# Fitting helices to a partly charged surface

How can a binder cover exposed hydrocarbon while accommodating the charges beside it? That is the problem posed by this site on 2-C-methyl-D-erythritol 4-phosphate cytidylyltransferase from Actinomycetota, where a helix and nearby loops and strands mix nonpolar side chains with acidic and basic ones.

Target sequence: MKVLRVAAVVAGAGRGSRIGSPGGMQFLSLGGVPVLARTLLNVEAVPEVEEVVLVVNPEDRDRAEREIVSAYRLGKVAAVVEGGEWRQESVHNALRSISSQPDFILVHDGARPLAGPSLFARVIKALRDSECEGVITAVPVVDTIKEVEGGWIVRTPDRHRLWAVQTPQCFRATALLDAHERACREGVWATDDAALLERYRYRVRVVEGEVANIKITYPTDILVAEALLEKGGLDVVLPGGTGI

Starting 67-residue minibinder: MNEFLEFIYQARRQLRKIFFQYFGNQGDGDDDDYDFGDFDDDELEEFDEFIREFQKRLRKRLDKFDN

The predicted pose of the binder on its target:
Amino acid sequence: MKVLRVAAVVAGAGRGSRIGSPGGMQFLSLGGVPVLARTLLNVEAVPEVEEVVLVVNPEDRDRAEREIVSAYRLGKVAAVVEGGEWRQESVHNALRSISSQPDFILVHDGARPLAGPSLFARVIKALRDSECEGVITAVPVVDTIKEVEGGWIVRTPDRHRLWAVQTPQCFRATALLDAHERACREGVWATDDAALLERYRYRVRVVEGEVANIKITYPTDILVAEALLEKGGLDVVLPGGTGI
Amino acid sequence: MNEFLEFIYQARRQLRKIFFQYFGNQGDGDDDDYDFGDFDDDELEEFDEFIREFQKRLRKRLDKFDN
């Protein structure tokens, strides 16, 4: 029986990581543990993942090595690489640094500390059991969405067909690498990795994510994340052992 | 379930709105530095009390969604 080989890219770089706090949201403490450390501990606990590449802004590289990777003994992290100005470039830099020959590549936001190993396993299984090249997590859209042009409403999409994208996302390695390589050569930009795959006619499916899997984008999101941890029932690594 | 999703969404939205009111863009828009020293002691105390009460209500409401 062939063992499925998975590499993970954890994205902690790009323009958005500077909003709301010096040094980025990923270094904020969540129940005494940095957001990024919680994220990586959850990825570390995924049995199928053998290699993790962490991508951060250049100014954060030394801090991430010391305060996150070394401090929390993240043995699966094979490299900490510098990202670019945009998320797509940062993911591409990380992909080039993968040293294994994975079957699948997971892509996950460093600012999503509440995605536990069971969610990662579910996404990996969904891709393995399907004929598509990628699987993304998402939750239903809450607000009514309007398409607007020049201040005028163009249309109101059916909300039941609209989903808010999360990570983890999992892709067949050959398809993800091909999409990024072709995009780089052609000067193509997309909002996420799934959109790149769609651009090059790869098939991507959605699986339902988790409401608790919020992205920490404002400092106040820590308050919600802490409440979710204190409530209990999340499938996350608990590094402190006593207080969460 | 849509109730839990709606609750988390609205909680984050309310907190972001309050945060913006207290710590949002008060300068020219090119200033990256936020300084809590711009508020007097009474304003900071009011904000802290509101946050404590909001967190208490948040925890209480979250217990409803255990199943």

All structures and outcomes here come from computation, with nothing measured experimentally. Each design is compared with the incumbent, the best so far. Mutations are always in the binder, and residues numbered above 67 belong to the target.

## 1. I51M+L58G

In the binder's second helix, I51 rests against L223, and L58 against V224 and A227. The double mutant ranks lower, with no reliable placement on the target. Glycine removes a nonpolar side chain and favors helix poorly, a plausible cause, though methionine may contribute.

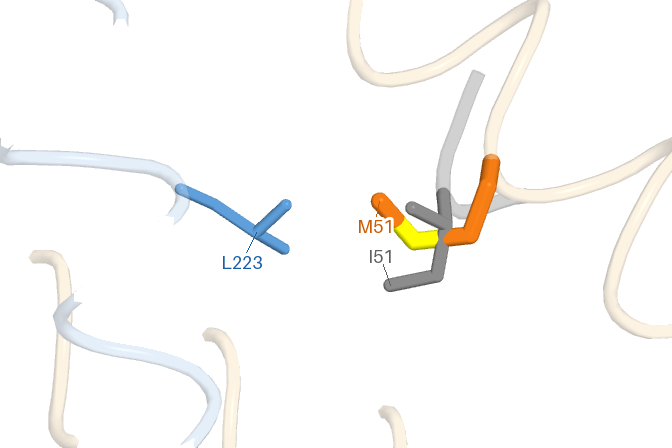
I51M is overlaid on the earlier pose near L223, with the old side chain gray, the new orange and target residues blue. Only one of the repeated predictions is pictured each time, with dashes for its possible hydrogen bonds; the discussion ignores those that don't recur across predictions.

## 2. R12E+F19Y

In the first helix, R12 lies against I214 and V224, hydrogen-bonds to the K215 backbone and forms a salt bridge with D221. F19 covers P219 and T220. The result is a predicted loss, and the binding mode becomes uncertain. Glutamate would face a like charge at D221, although the tyrosine's effect cannot be separated.

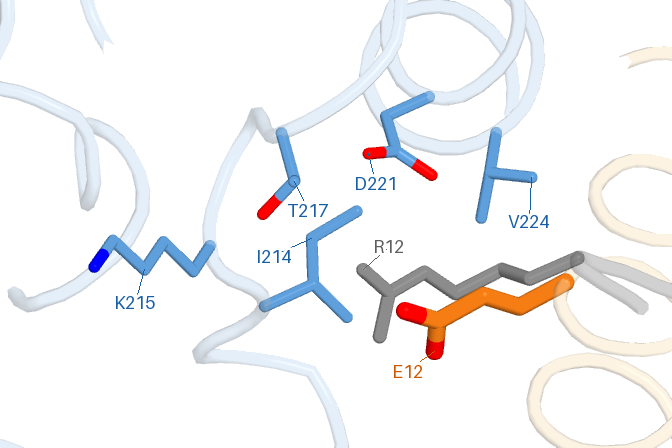
R12E is shown with target I214, K215, D221 and V224.

## 3. L15N

L15, in the first helix, contacts T220 and L223. Asparagine is predicted to impair binding, and no dependable pose emerges. A polar amide probably substitutes badly for hydrocarbon here, and also supports the helix less well.

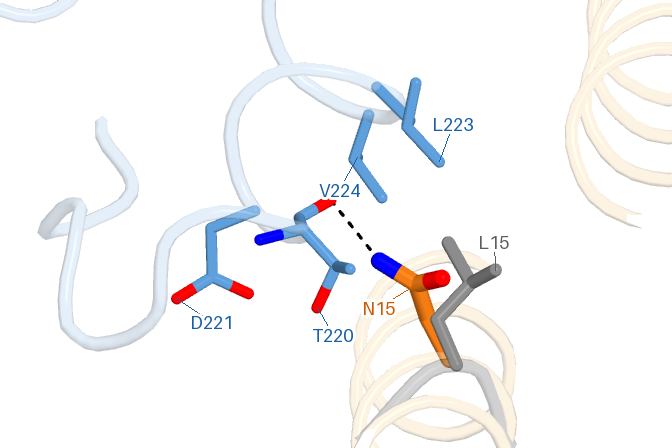
L15N appears beside target T220, D221, L223 and V224.

## 4. R59P

R59 pairs with E230 from the second helix. With proline, computed binding goes down and docking is uncertain. Proline removes both the positive charge and a backbone hydrogen-bond donor, so either a missing salt bridge or a distorted helix could be responsible.

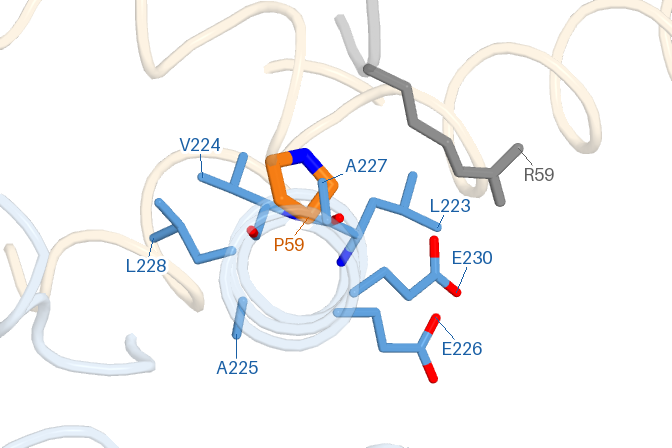
R59P is superimposed on the earlier pose near target L223, A227 and E230.

## 5. R16M+D32Q

R16, in the first helix, lies against Y218 and pairs with D221, while loop residue D32 grazes the target's R18. This design ranks lower. With no trustworthy model of the complex, the cause cannot be assigned to either mutation.

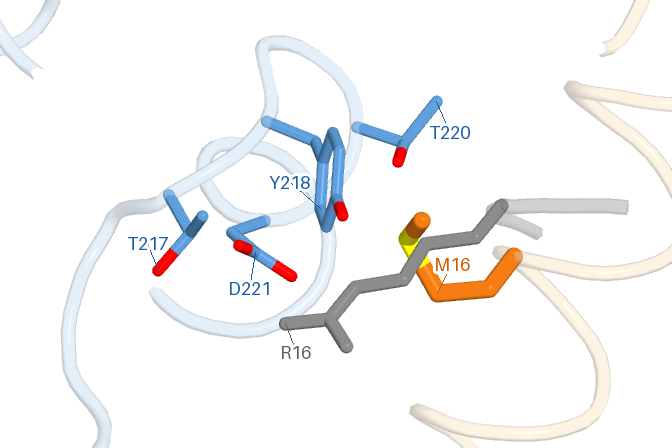
R16M is shown with target T217, Y218, T220 and D221.

## 6. R12K+F19I

These mutations keep a positive charge at the position facing D221 and the K215 backbone, and a nonpolar group over P219 and T220. They bring a predicted loss, without a convincing pose. Shape may matter: lysine lacks arginine's branched array of donors, and isoleucine lacks a flat ring.

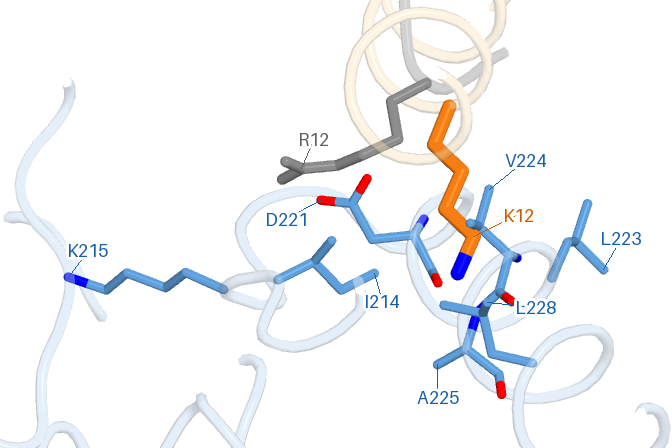
R12K is overlaid on the earlier pose near target I214, K215, D221 and V224.

## 7. L62S+F65Q

L62, in the second helix, nestles against A227, L228 and K231, and F65 in the tail brushes K231. Computed binding goes down, leaving the placement unclear. Small, polar serine would uncover a nonpolar patch, though glutamine may share the blame.

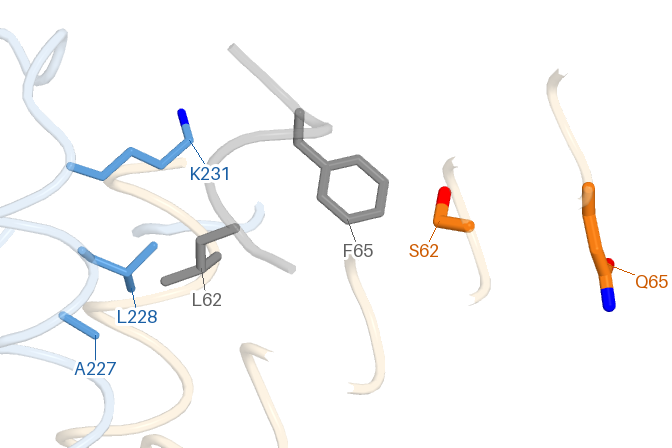
L62S+F65Q is superimposed on the earlier pose beside target A227, L228 and K231.

## 8. F19L+F65P

This pair replaces the ring over P219 and T220 and the one skimming K231. It ranks lower and yields no credible pose. Aromatic rings often stack well on proline, which may favor F19, but every replacement so far has come with another mutation.

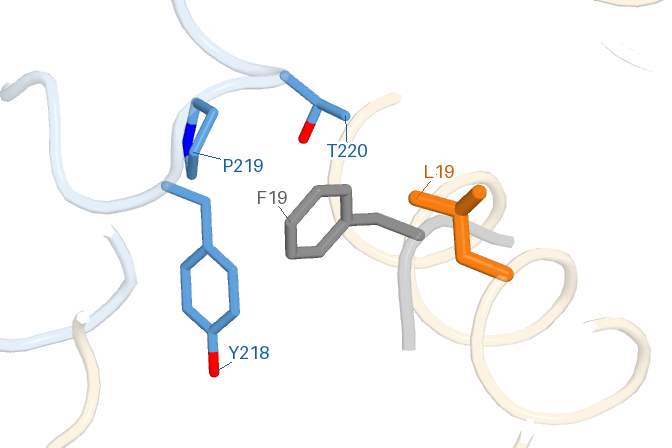
F19L is overlaid on the earlier pose near target Y218, P219 and T220.

## 9. L58Y+D66Y

L58 covers V224 and A227, while D66 in the tail forms a salt bridge with K231. The tyrosines are predicted to impair binding, and the pose is unresolved. A hydroxyl may be awkward on the nonpolar patch, or a bulky ring may not suit the tail.

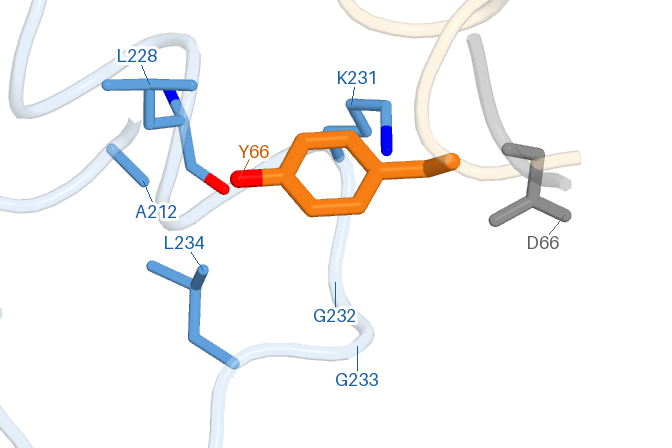
D66Y is superimposed on the earlier pose near target L228, K231, G232 and G233.

## 10. R16F+Q26S

R16 meets Y218 and D221, whereas Q26 lies in a loop without persistent target contact. The design ranks higher and becomes the incumbent. F16 keeps the Y218 contact but gives up the salt bridge, and S26 makes no lasting contact. Aromatic packing may compensate for the lost charge, though serine could act indirectly.

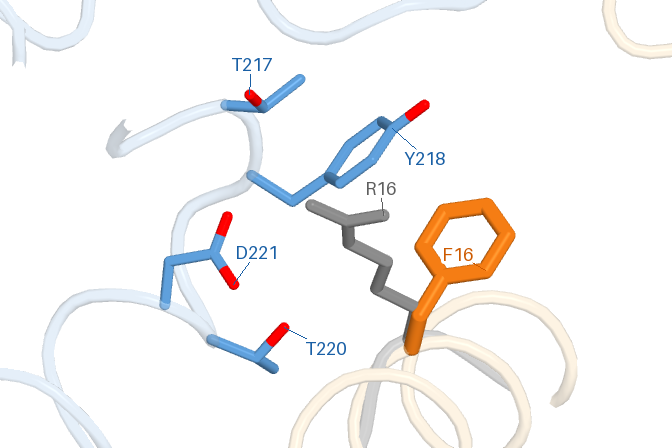
R16F is shown with target T217, Y218, T220 and D221.

## 11. Y9H+L58F

Y9, in the first helix, touches V142 and hydrogen-bonds to D143, while L58 sits on V224 and A227. Computed binding goes up, and both mutations are kept. H9 and F58 retain those contacts, while the binder's F4 loses touch with L228. The contacts do not explain the gain, though phenylalanine may cover its patch more fully without tyrosine's hydroxyl.

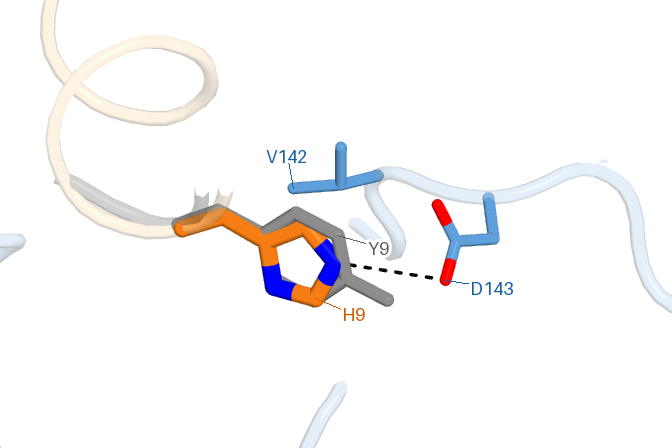
Y9H appears beside target V142 and D143.

## 12. L62Y

L62 fits against A227, L228 and K231, and its backbone now hydrogen-bonds to K231. Tyrosine causes a large predicted loss, with no reliable pose. The ring may be too big for a space that suits leucine.

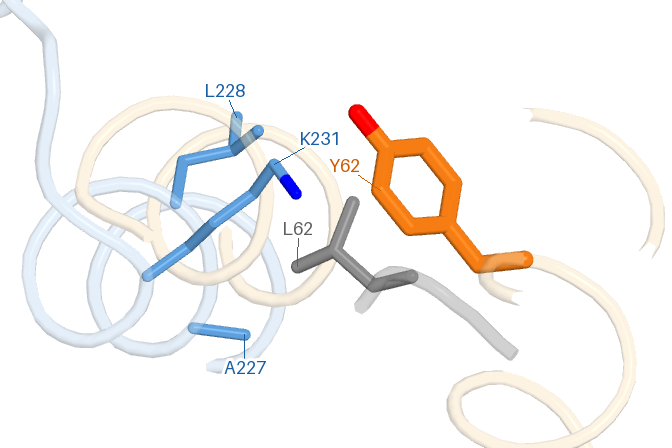
L62Y is overlaid on the earlier pose near target A227, L228 and K231.

## 13. D66P

In the incumbent, D66 no longer holds a steady target contact. Proline is predicted to improve binding and is carried forward. It only grazes K231, but neighboring N67 gains a hydrogen bond to that lysine. Restricting the backbone may help orient the tail.

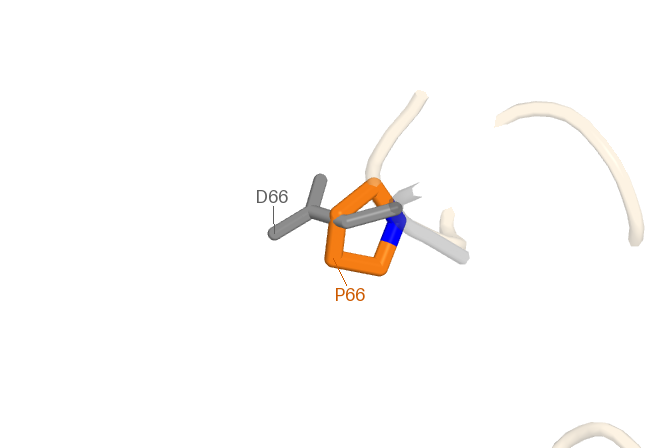
D66P is shown with no target residue near enough to draw.

## 14. F4H+F16Y

In the first helix, F4 rests on V211 and F16 on Y218. The design ranks far lower. H4 and Y16 keep the same partners, so the contacts alone do not explain the drop. Both rings are more polar and may cost more to bury.

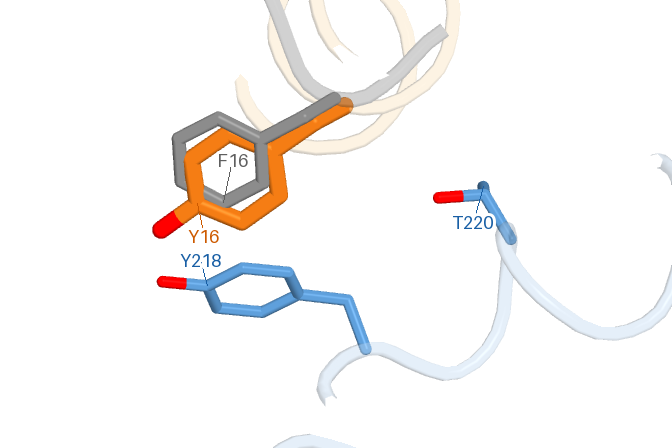
F16Y appears beside target Y218 and T220.

## 15. F16R+Q55T

F16 lies against Y218, and Q55 in the second helix against L223. The pair gives a predicted gain and becomes the incumbent. R16 contacts Y218 without regaining its salt bridge, and T55 hardly reaches L223. The binder's F20 now meets Y218, while L15 loses L223. Repacking around Y218 may help, but since arginine's removal and return both accompany gains, neither residue is clearly preferred at 16.

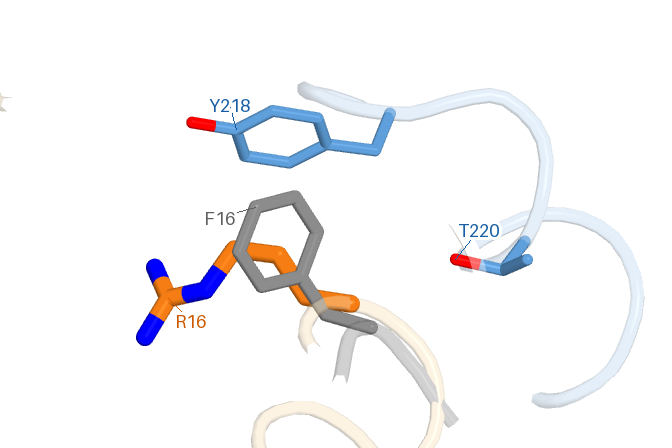
F16R is shown with target Y218 and T220.

## 16. R59K

R59 now leans on A227 as well as pairing with E230. Lysine leaves computed binding essentially unchanged, and the incumbent stays. K59 preserves both interactions, suggesting that either long, positive side chain serves.

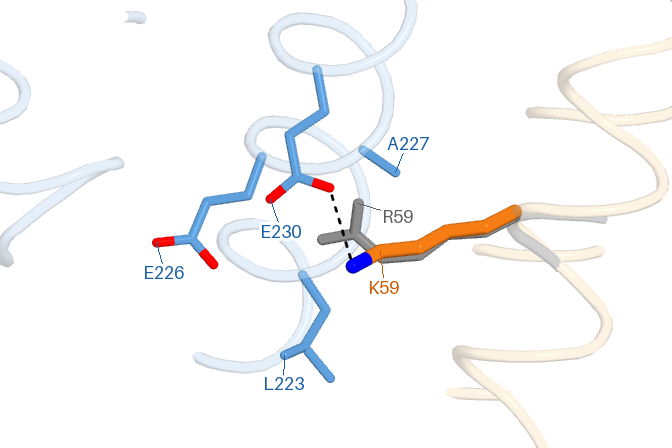
R59K appears with target L223, E226, A227 and E230.

## 17. H9V+R13N

H9 touches V142 and hydrogen-bonds to D143, which also forms a salt bridge with R13 one helical turn along. Computed binding goes down. V9 merely brushes V211, N13 has no steady partner, and the binder shifts. F4 trades V211 for K231, L5 leaves P140 and V142, and I8 and F54 pick up L228 and L223, respectively. The bonds to D143 probably help hold the first helix in register.

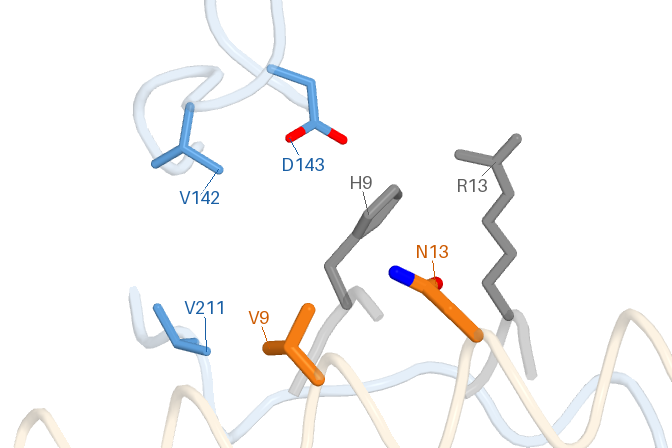
H9V+R13N is shown with target V142, D143 and V211.

## What the predictions favor

Design 15 is the best overall, ranking far higher than the start with a confidently modelled interface. It carries Y9H+Q26S+Q55T+L58F+D66P, with arginine restored at 16.

Final sequence: MNEFLEFIHQARRQLRKIFFQYFGNSGDGDDDDYDFGDFDDDELEEFDEFIREFTKRFRKRLDKFPN

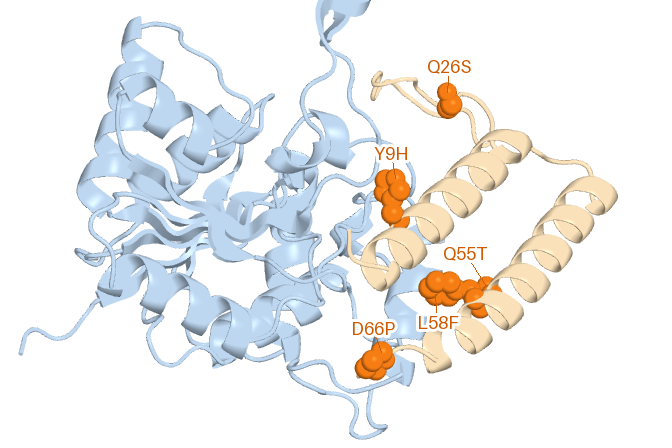
The final complex shows the target in pale blue, the binder in pale orange and side chains changed from the start as orange spheres.

Along the first helix, the predictions favor nonpolar F4, L5 and I8 around V211, leucine at 15 against T220, and phenylalanine at 19 over P219. R16 and F20 cover Y218. Polar anchors complete this face: a hydrogen-bonding ring at 9 and arginine at 13 for D143, and arginine at 12 for D221 and the K215 backbone. Much of this evidence comes from paired mutations or unchanged contacts, so individual preferences remain tentative.

On the second helix, they favor I51 against L223, phenylalanine at 58 over V224 and A227, leucine at 62 beside L228, and arginine or lysine at 59 for E230. In the tail, proline at 66 appears to help N67 reach K231.

The changes to avoid are those predicted to impair binding: polar groups on the nonpolar patches, tyrosine at 62, proline or glycine within the second helix, and loss of the partners for D143 or of arginine at 12.